# A helical minibinder against a Roadblock-related dynein light chain

The surface that the binder covered ran from a helix of the target across its neighbouring strands, with hydrophobic side chains in the middle and charged ones around the rim. The target was a Roadblock-related dynein light chain from Hexamitinae, possibly a single domain of it. Nothing here was measured: every structure and outcome was computed.

Target sequence: MISIIWIPRQNRMAEVDNYLRTISQCKGVEGIIILSADGFPIRSSLDEELTVLYSQTFSQLARKAHAMVQNLDPQDDVRLIRYRTKKHEILLAVDDQFIMITVQVPQIE

Starting binder: NEEKEEAIKALRKFIEFLEEFLEEIEEEEEENEEESEEEKERERKFIEKLKQPLLQYLQMIAKQNQ

Predicted starting complex, target first:
Amino acid sequence: MISIIWIPRQNRMAEVDNYLRTISQCKGVEGIIILSADGFPIRSSLDEELTVLYSQTFSQLARKAHAMVQNLDPQDDVRLIRYRTKKHEILLAVDDQFIMITVQVPQIE
Amino acid sequence: NEEKEEAIKALRKFIEFLEEFLEEIEEEEEENEEESEEEKERERKFIEKLKQPLLQYLQMIAKQNQ
């Protein structure tokens, strides 16, 4: 068995990018962005312009939501924000090291 | 609808891939006791932390699909 310890890991991270792209190609899903806790994009299925715009906008939202939750209960943290606009439904999954943004088309209900 | 079903399938495959990736990292840890332990730990944490929001996203889409 050829050792794939180093090469497969680099390929595995490239596969992460491919999976993100595949999900974004599903109808109703427009994109997925993974940010560092500081709000810098690490991985994105969107073009650079949209990635920067969503990253800056929603990292600020996540920081404010975190502060709001901390003010209500210092033992609590924000984990998930569902944000619905006229054109999109945006999911922010918040973690201590990463923020994931999912951009999708809202359901008509 | 069919569109949400397609996204659900893609998410499940992605989550399965991440779980396999985690298993692979743990197996390499057994055989490779090198200075890459920090890199392996960072990679492991990244994969584990990525899986959680994907599961939440999957659950949200599946519940909306009545």

The binder's first helix lay along the target helix spanning Arg9 to Ile23, while its second crossed the strands. Each candidate was made from the incumbent, the best design so far, and compared with it.

## Along the target helix

The first candidate, p.Lys13Ala, was predicted to be neutral. Binder Lys13 only grazed target Tyr19, as did alanine, so the long side chain apparently contributed little. The starting design remained the incumbent.

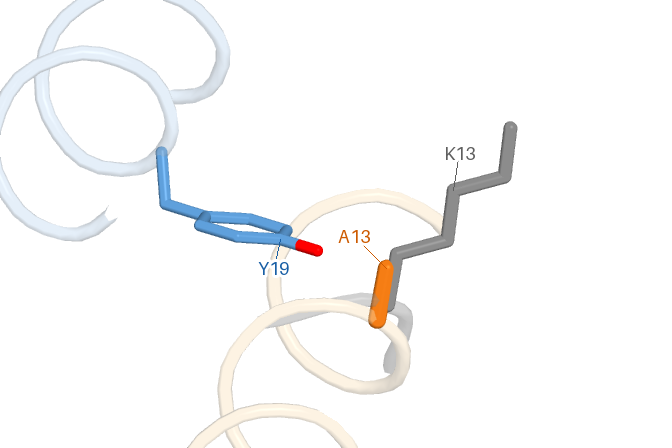
Close-up of p.Lys13Ala near Tyr19, with the old side chain gray, the new one orange and target residues blue. The close-ups each come from a single predicted structure, whose polar contacts are dashed; the discussion ignores those that don't recur across predictions.

With p.Phe17Ala, predicted affinity decreased. The binder's ring had rested against target Arg12, Glu15, Val16 and Tyr19, and the alanine version could not be placed reliably. Losing that broad contact may have unsettled this design, and the mutation was set aside.

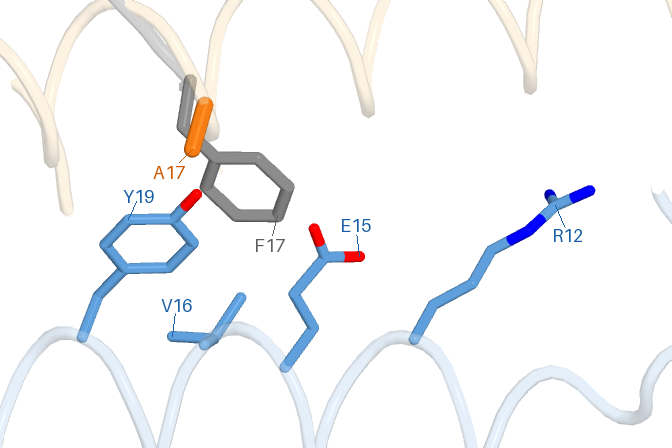
The p.Phe17Ala site with target Arg12, Glu15, Val16 and Tyr19.

The mutation p.Glu3Ala left the prediction about level and was not kept. Binder Glu3 had formed a salt bridge with target Lys27, in a loop beyond the helix. The candidate's pose was uncertain, so the contacts could not explain the tie.

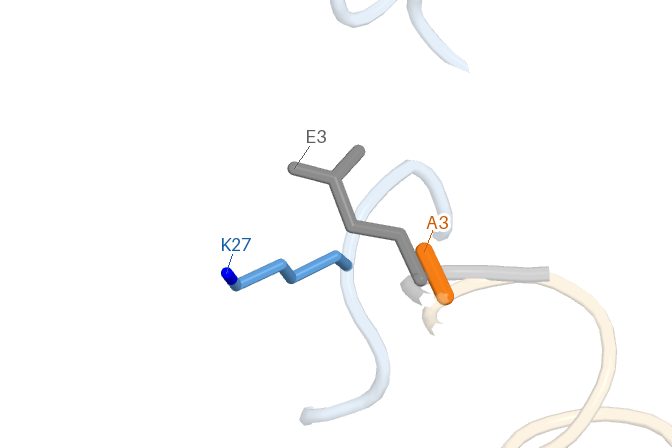
The p.Glu3Ala site beside target Lys27.

## Across the strands

The candidate p.Pro53Gln came out far ahead in the prediction and became the incumbent. Proline, in the binder's second helix, had touched target Ala93 and Met100. Glutamine kept those contacts and added a hydrogen bond to the Ala93 backbone, while binder Met60 gained contact with target Leu80. Proline also lacks the amide hydrogen that a regular helix needs, so its removal may itself have helped.

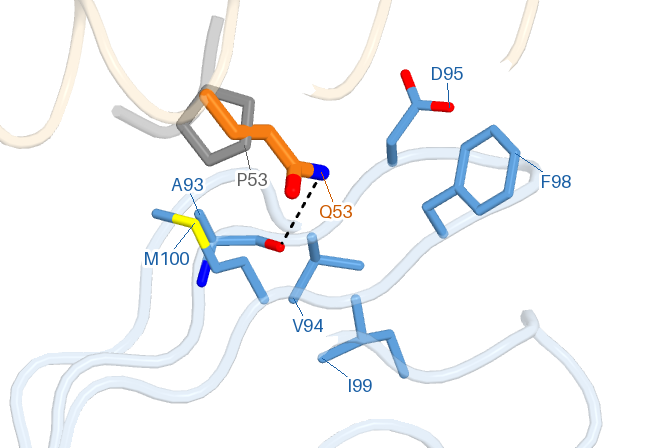
The p.Pro53Gln site among target residues including Ala93, Phe98 and Met100.

Next, p.Tyr57Arg was predicted to be strongly deleterious. Binder Tyr57 had lain against target Leu91 and Thr102 and formed a hydrogen bond to Gln104. Arginine yielded no dependable pose; a flexible, charged chain was probably a poor substitute for a ring on this partly hydrophobic patch.

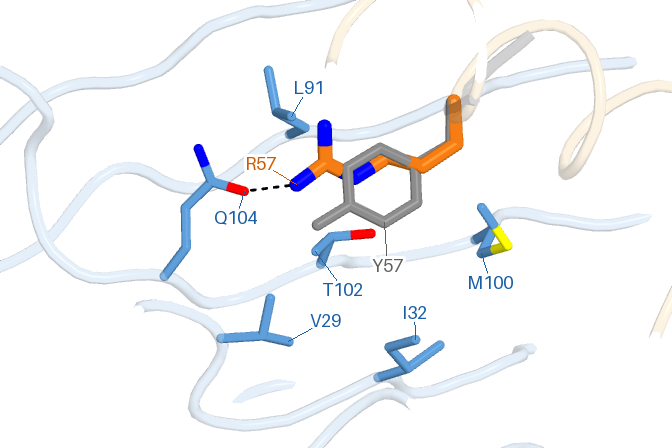
The p.Tyr57Arg site with target residues including Leu91, Thr102 and Gln104.

At the same position, p.Tyr57Met was inferior by the score. Methionine reached target Val29 and Thr102 but gave up Leu91 and the bond to Gln104, and binder Gln53 lost its bond to the Ala93 backbone. Both substitutions suggested that the site favored a ring with a polar tip, so tyrosine stayed.

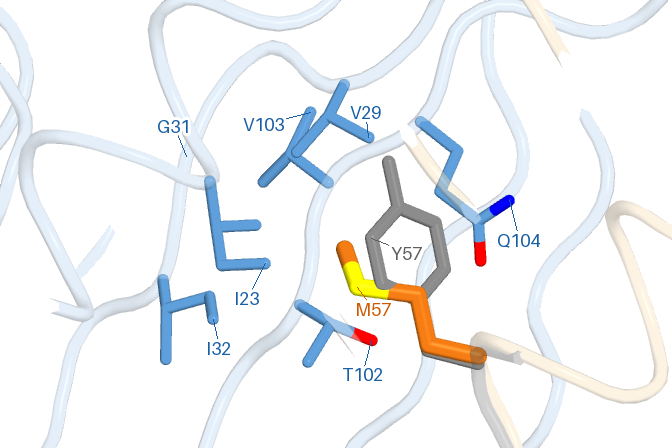
The p.Tyr57Met site near target Val29, Thr102 and Gln104, with the old binder laid onto the new pose.

Predicted affinity increased with p.Gln53Met, which became the incumbent. Methionine retained the contacts with target Ala93 and Met100 while giving up the backbone hydrogen bond. That bond was therefore dispensable, and a flexible nonpolar chain plausibly suited these hydrophobic neighbours better than an amide did.

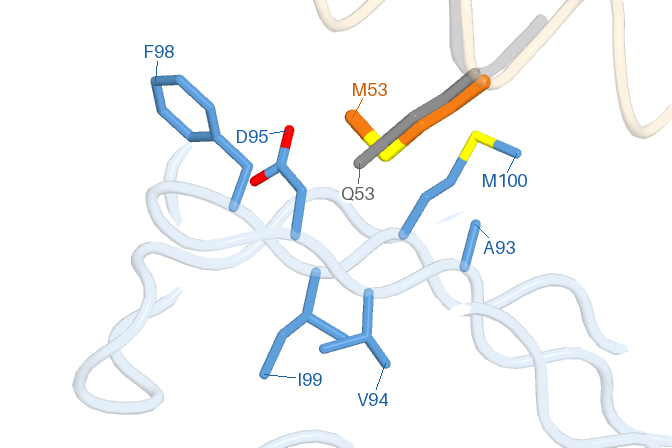
The p.Gln53Met site with target residues including Ala93, Phe98, Ile99 and Met100.

## The target helix and its ends

The candidate p.Glu28Gln scored about even and was not adopted. Binder Glu28 had made a salt bridge with target Arg9, whereas glutamine merely brushed Ile7 and Arg9. Binder Gln64 also lost touch with target Gln107. Neither peripheral contact seemed to matter much, perhaps because water competes well for exposed polar groups.

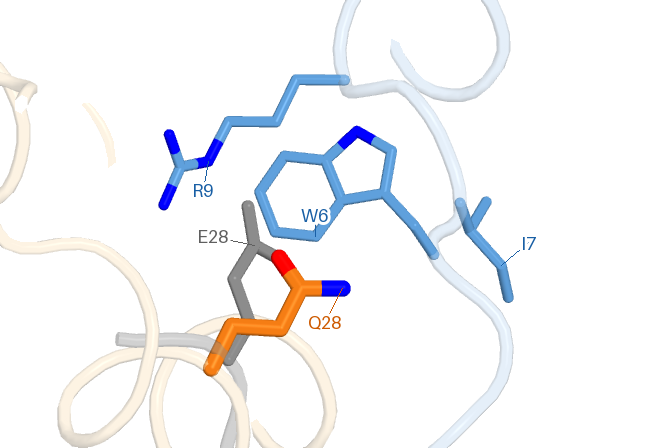
The p.Glu28Gln site near target Trp6, Ile7 and Arg9.

Then p.Glu3Gln was predicted to be neutral, leaving the incumbent in place. Binder Glu3 now touched target Lys27 without a salt bridge, and glutamine did the same, suggesting that the charge was unnecessary.

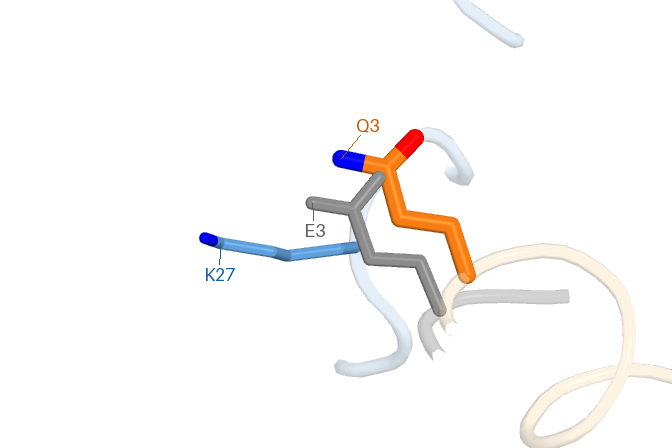
The p.Glu3Gln site next to target Lys27.

Tried again on the Met53 background, p.Phe17Ala was superior by the score and became the incumbent. Alanine kept only target Tyr19 from the ring's former contacts, but the binder's neighbouring residues rearranged. Phe21 exchanged target Arg9 for Glu15, Ile25 reached target Arg12, and Glu28 formed a salt bridge with that same arginine.

The only sequence difference from the earlier attempt was methionine in place of proline at binder position 53. Possibly a better seated second helix allowed the first to settle differently without the ring. The lesson was that one mutation can have opposite predicted effects in different backgrounds.

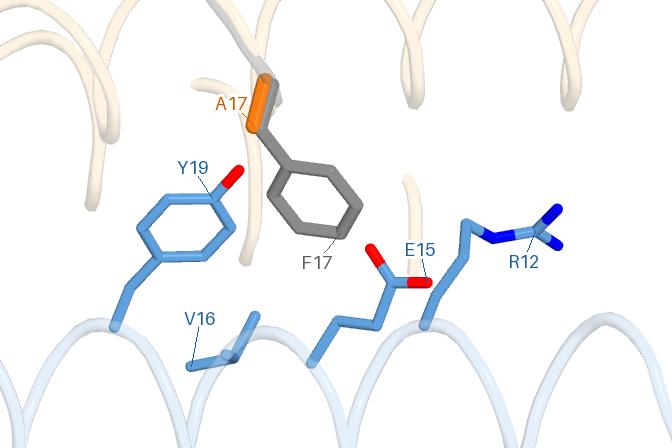
The p.Phe17Ala site on the Met53 background, with target Arg12, Glu15, Val16 and Tyr19.

## The aromatic contacts

The mutation p.Phe14Met was predicted to weaken binding and was dropped. Methionine touched the same target residues as the ring: Val16, Tyr19, Leu20 and Ile23. Farther away, binder Lys49 lost its salt bridge with target Asp96. The local contacts did not explain the decline, although a broad, rigid ring may have filled this hydrophobic patch more fully.

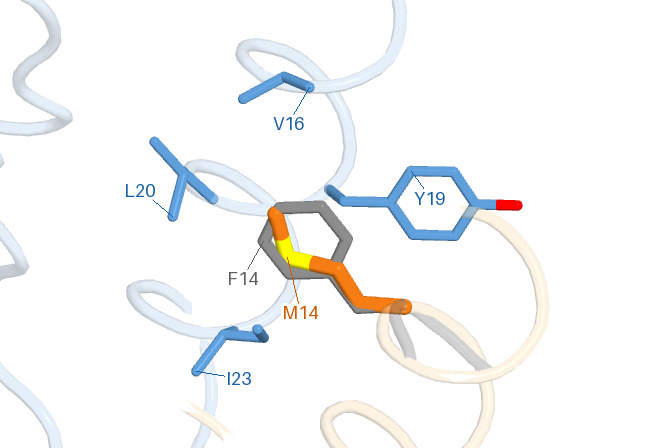
The p.Phe14Met site against target Val16, Tyr19, Leu20 and Ile23.

In the second helix, p.Phe46Met came out far behind in the prediction. Binder Phe46 had nestled among target Met13, Ile34, Ile42 and Phe98, where helix and strands met. With methionine the complex could not be modelled with confidence. The ring was retained, and it probably served as an anchor whose shape mattered as well as its hydrophobicity.

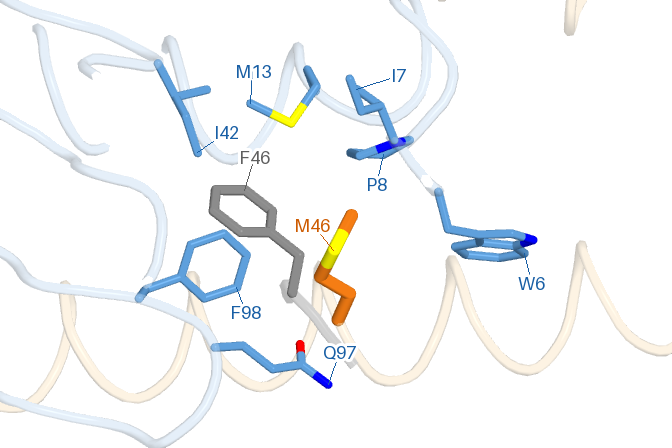
The p.Phe46Met site with target residues including Met13, Ile42 and Phe98.

Predicted affinity decreased with p.Phe21Leu, so the incumbent stood. Binder Phe21 had spanned target Arg12 and Glu15, while leucine reached only Arg12. Even charged residues offer nonpolar stems, and the larger ring presumably covered them better.

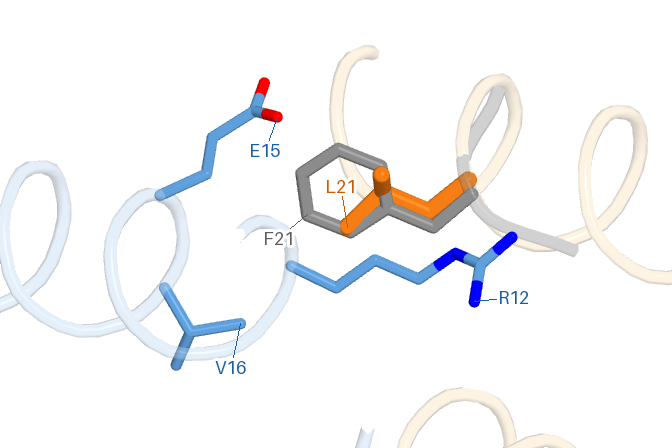
The p.Phe21Leu site with target Arg12, Glu15 and Val16.

## Around the rim

The candidate p.Lys45Arg was level by the score and was not kept. Either side chain, on the binder's second helix, only skimmed target Gln97 and Phe98, so exchanging one positive group for another apparently changed little.

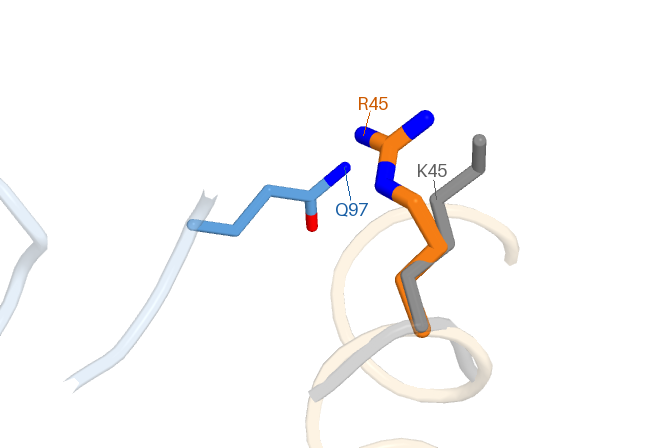
The p.Lys45Arg site near target Gln97.

The charge reversal p.Glu2Lys was predicted to be neutral and went no further. Neither residue at this position near the binder's N terminus made lasting contact with the target. Binder Glu6 lost its contact with target Cys26, at no evident cost.

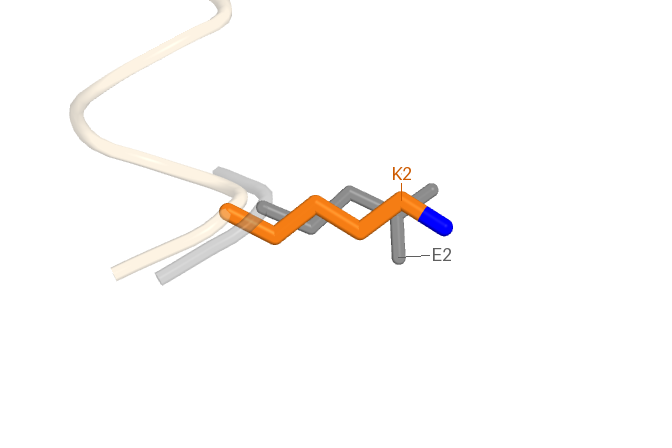
The p.Glu2Lys site, with no target residue close enough to be drawn.

With p.Gln56Glu, predicted affinity was essentially unchanged, and the incumbent remained. Both binder side chains made only glancing contact with target Arg79 and Ala93. An acid near an arginine might have paired with it, but no salt bridge appeared.

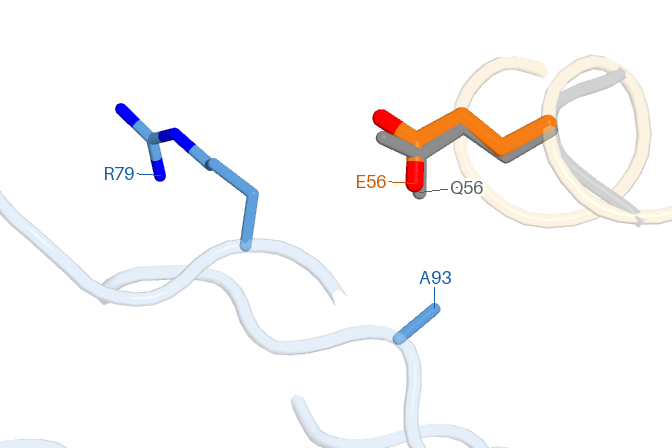
The p.Gln56Glu site near target Arg79 and Ala93.

The mutation p.Glu3Asp finished about even in the prediction and was not carried forward. The shorter acid still touched target Lys27. Together with alanine and glutamine, it suggested that this binder position was tolerant of both length and charge.

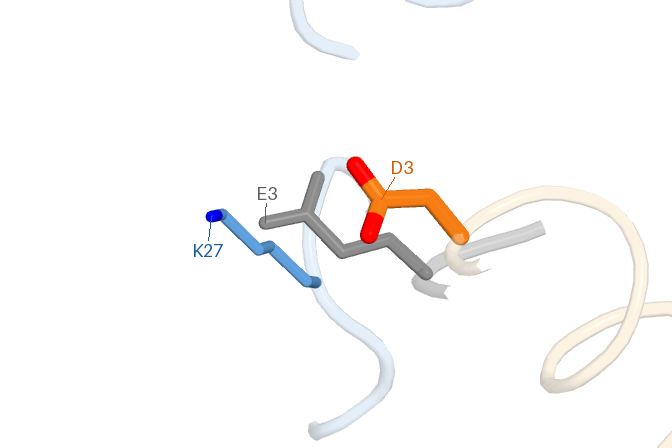
The p.Glu3Asp site beside target Lys27.

The candidate p.Lys49His was predicted to be neutral, so lysine stayed. Binder Lys49 had formed salt bridges with target Asp95 and Asp96 and leaned against Phe98. Histidine instead made a hydrogen bond to Asp95, kept Phe98 and reached Gln97. The new contacts may have offset the lost salt bridges.

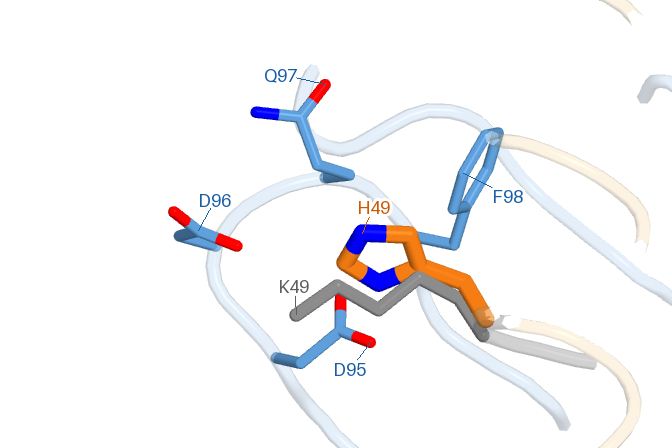
The p.Lys49His site with target Asp95, Asp96, Gln97 and Phe98.

## The interface as a whole

The best design carried p.Phe17Ala/p.Pro53Met, with position 53 having passed through glutamine. It came out far ahead of the starting binder in the prediction, and its interface was modelled with confidence.

Final binder: NEEKEEAIKALRKFIEALEEFLEEIEEEEEENEEESEEEKERERKFIEKLKQMLLQYLQMIAKQNQ

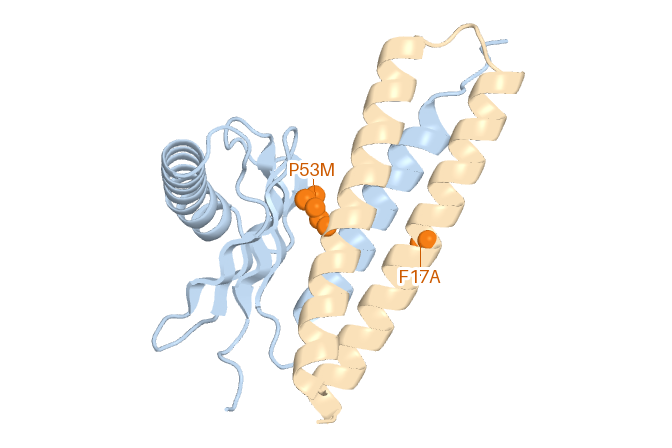
The whole final complex, with the target pale blue, the binder pale orange and side chains that differ from the start as orange spheres.

The predictions favored aromatic side chains at the binder's main contact points: Phe14 against target Val16, Tyr19, Leu20 and Ile23; Phe21 across target Arg12 and Glu15; and Phe46 among target Met13, Ile34, Ile42 and Phe98. Over the strands, they favored Tyr57, with its hydrogen bond to target Gln104, and a flexible hydrophobic Met53 against target Ala93, Phe98, Ile99 and Met100. A small alanine was preferred at binder position 17, but only in the design that already had Met53.

Binder positions 2, 3, 13, 28, 45, 49 and 56 tolerated the substitutions tried, with no predicted gain. What the predictions argued against was proline at position 53 and the nonaromatic replacements tried at 14, 21, 46 and 57, above all methionine at 46 and arginine at 57.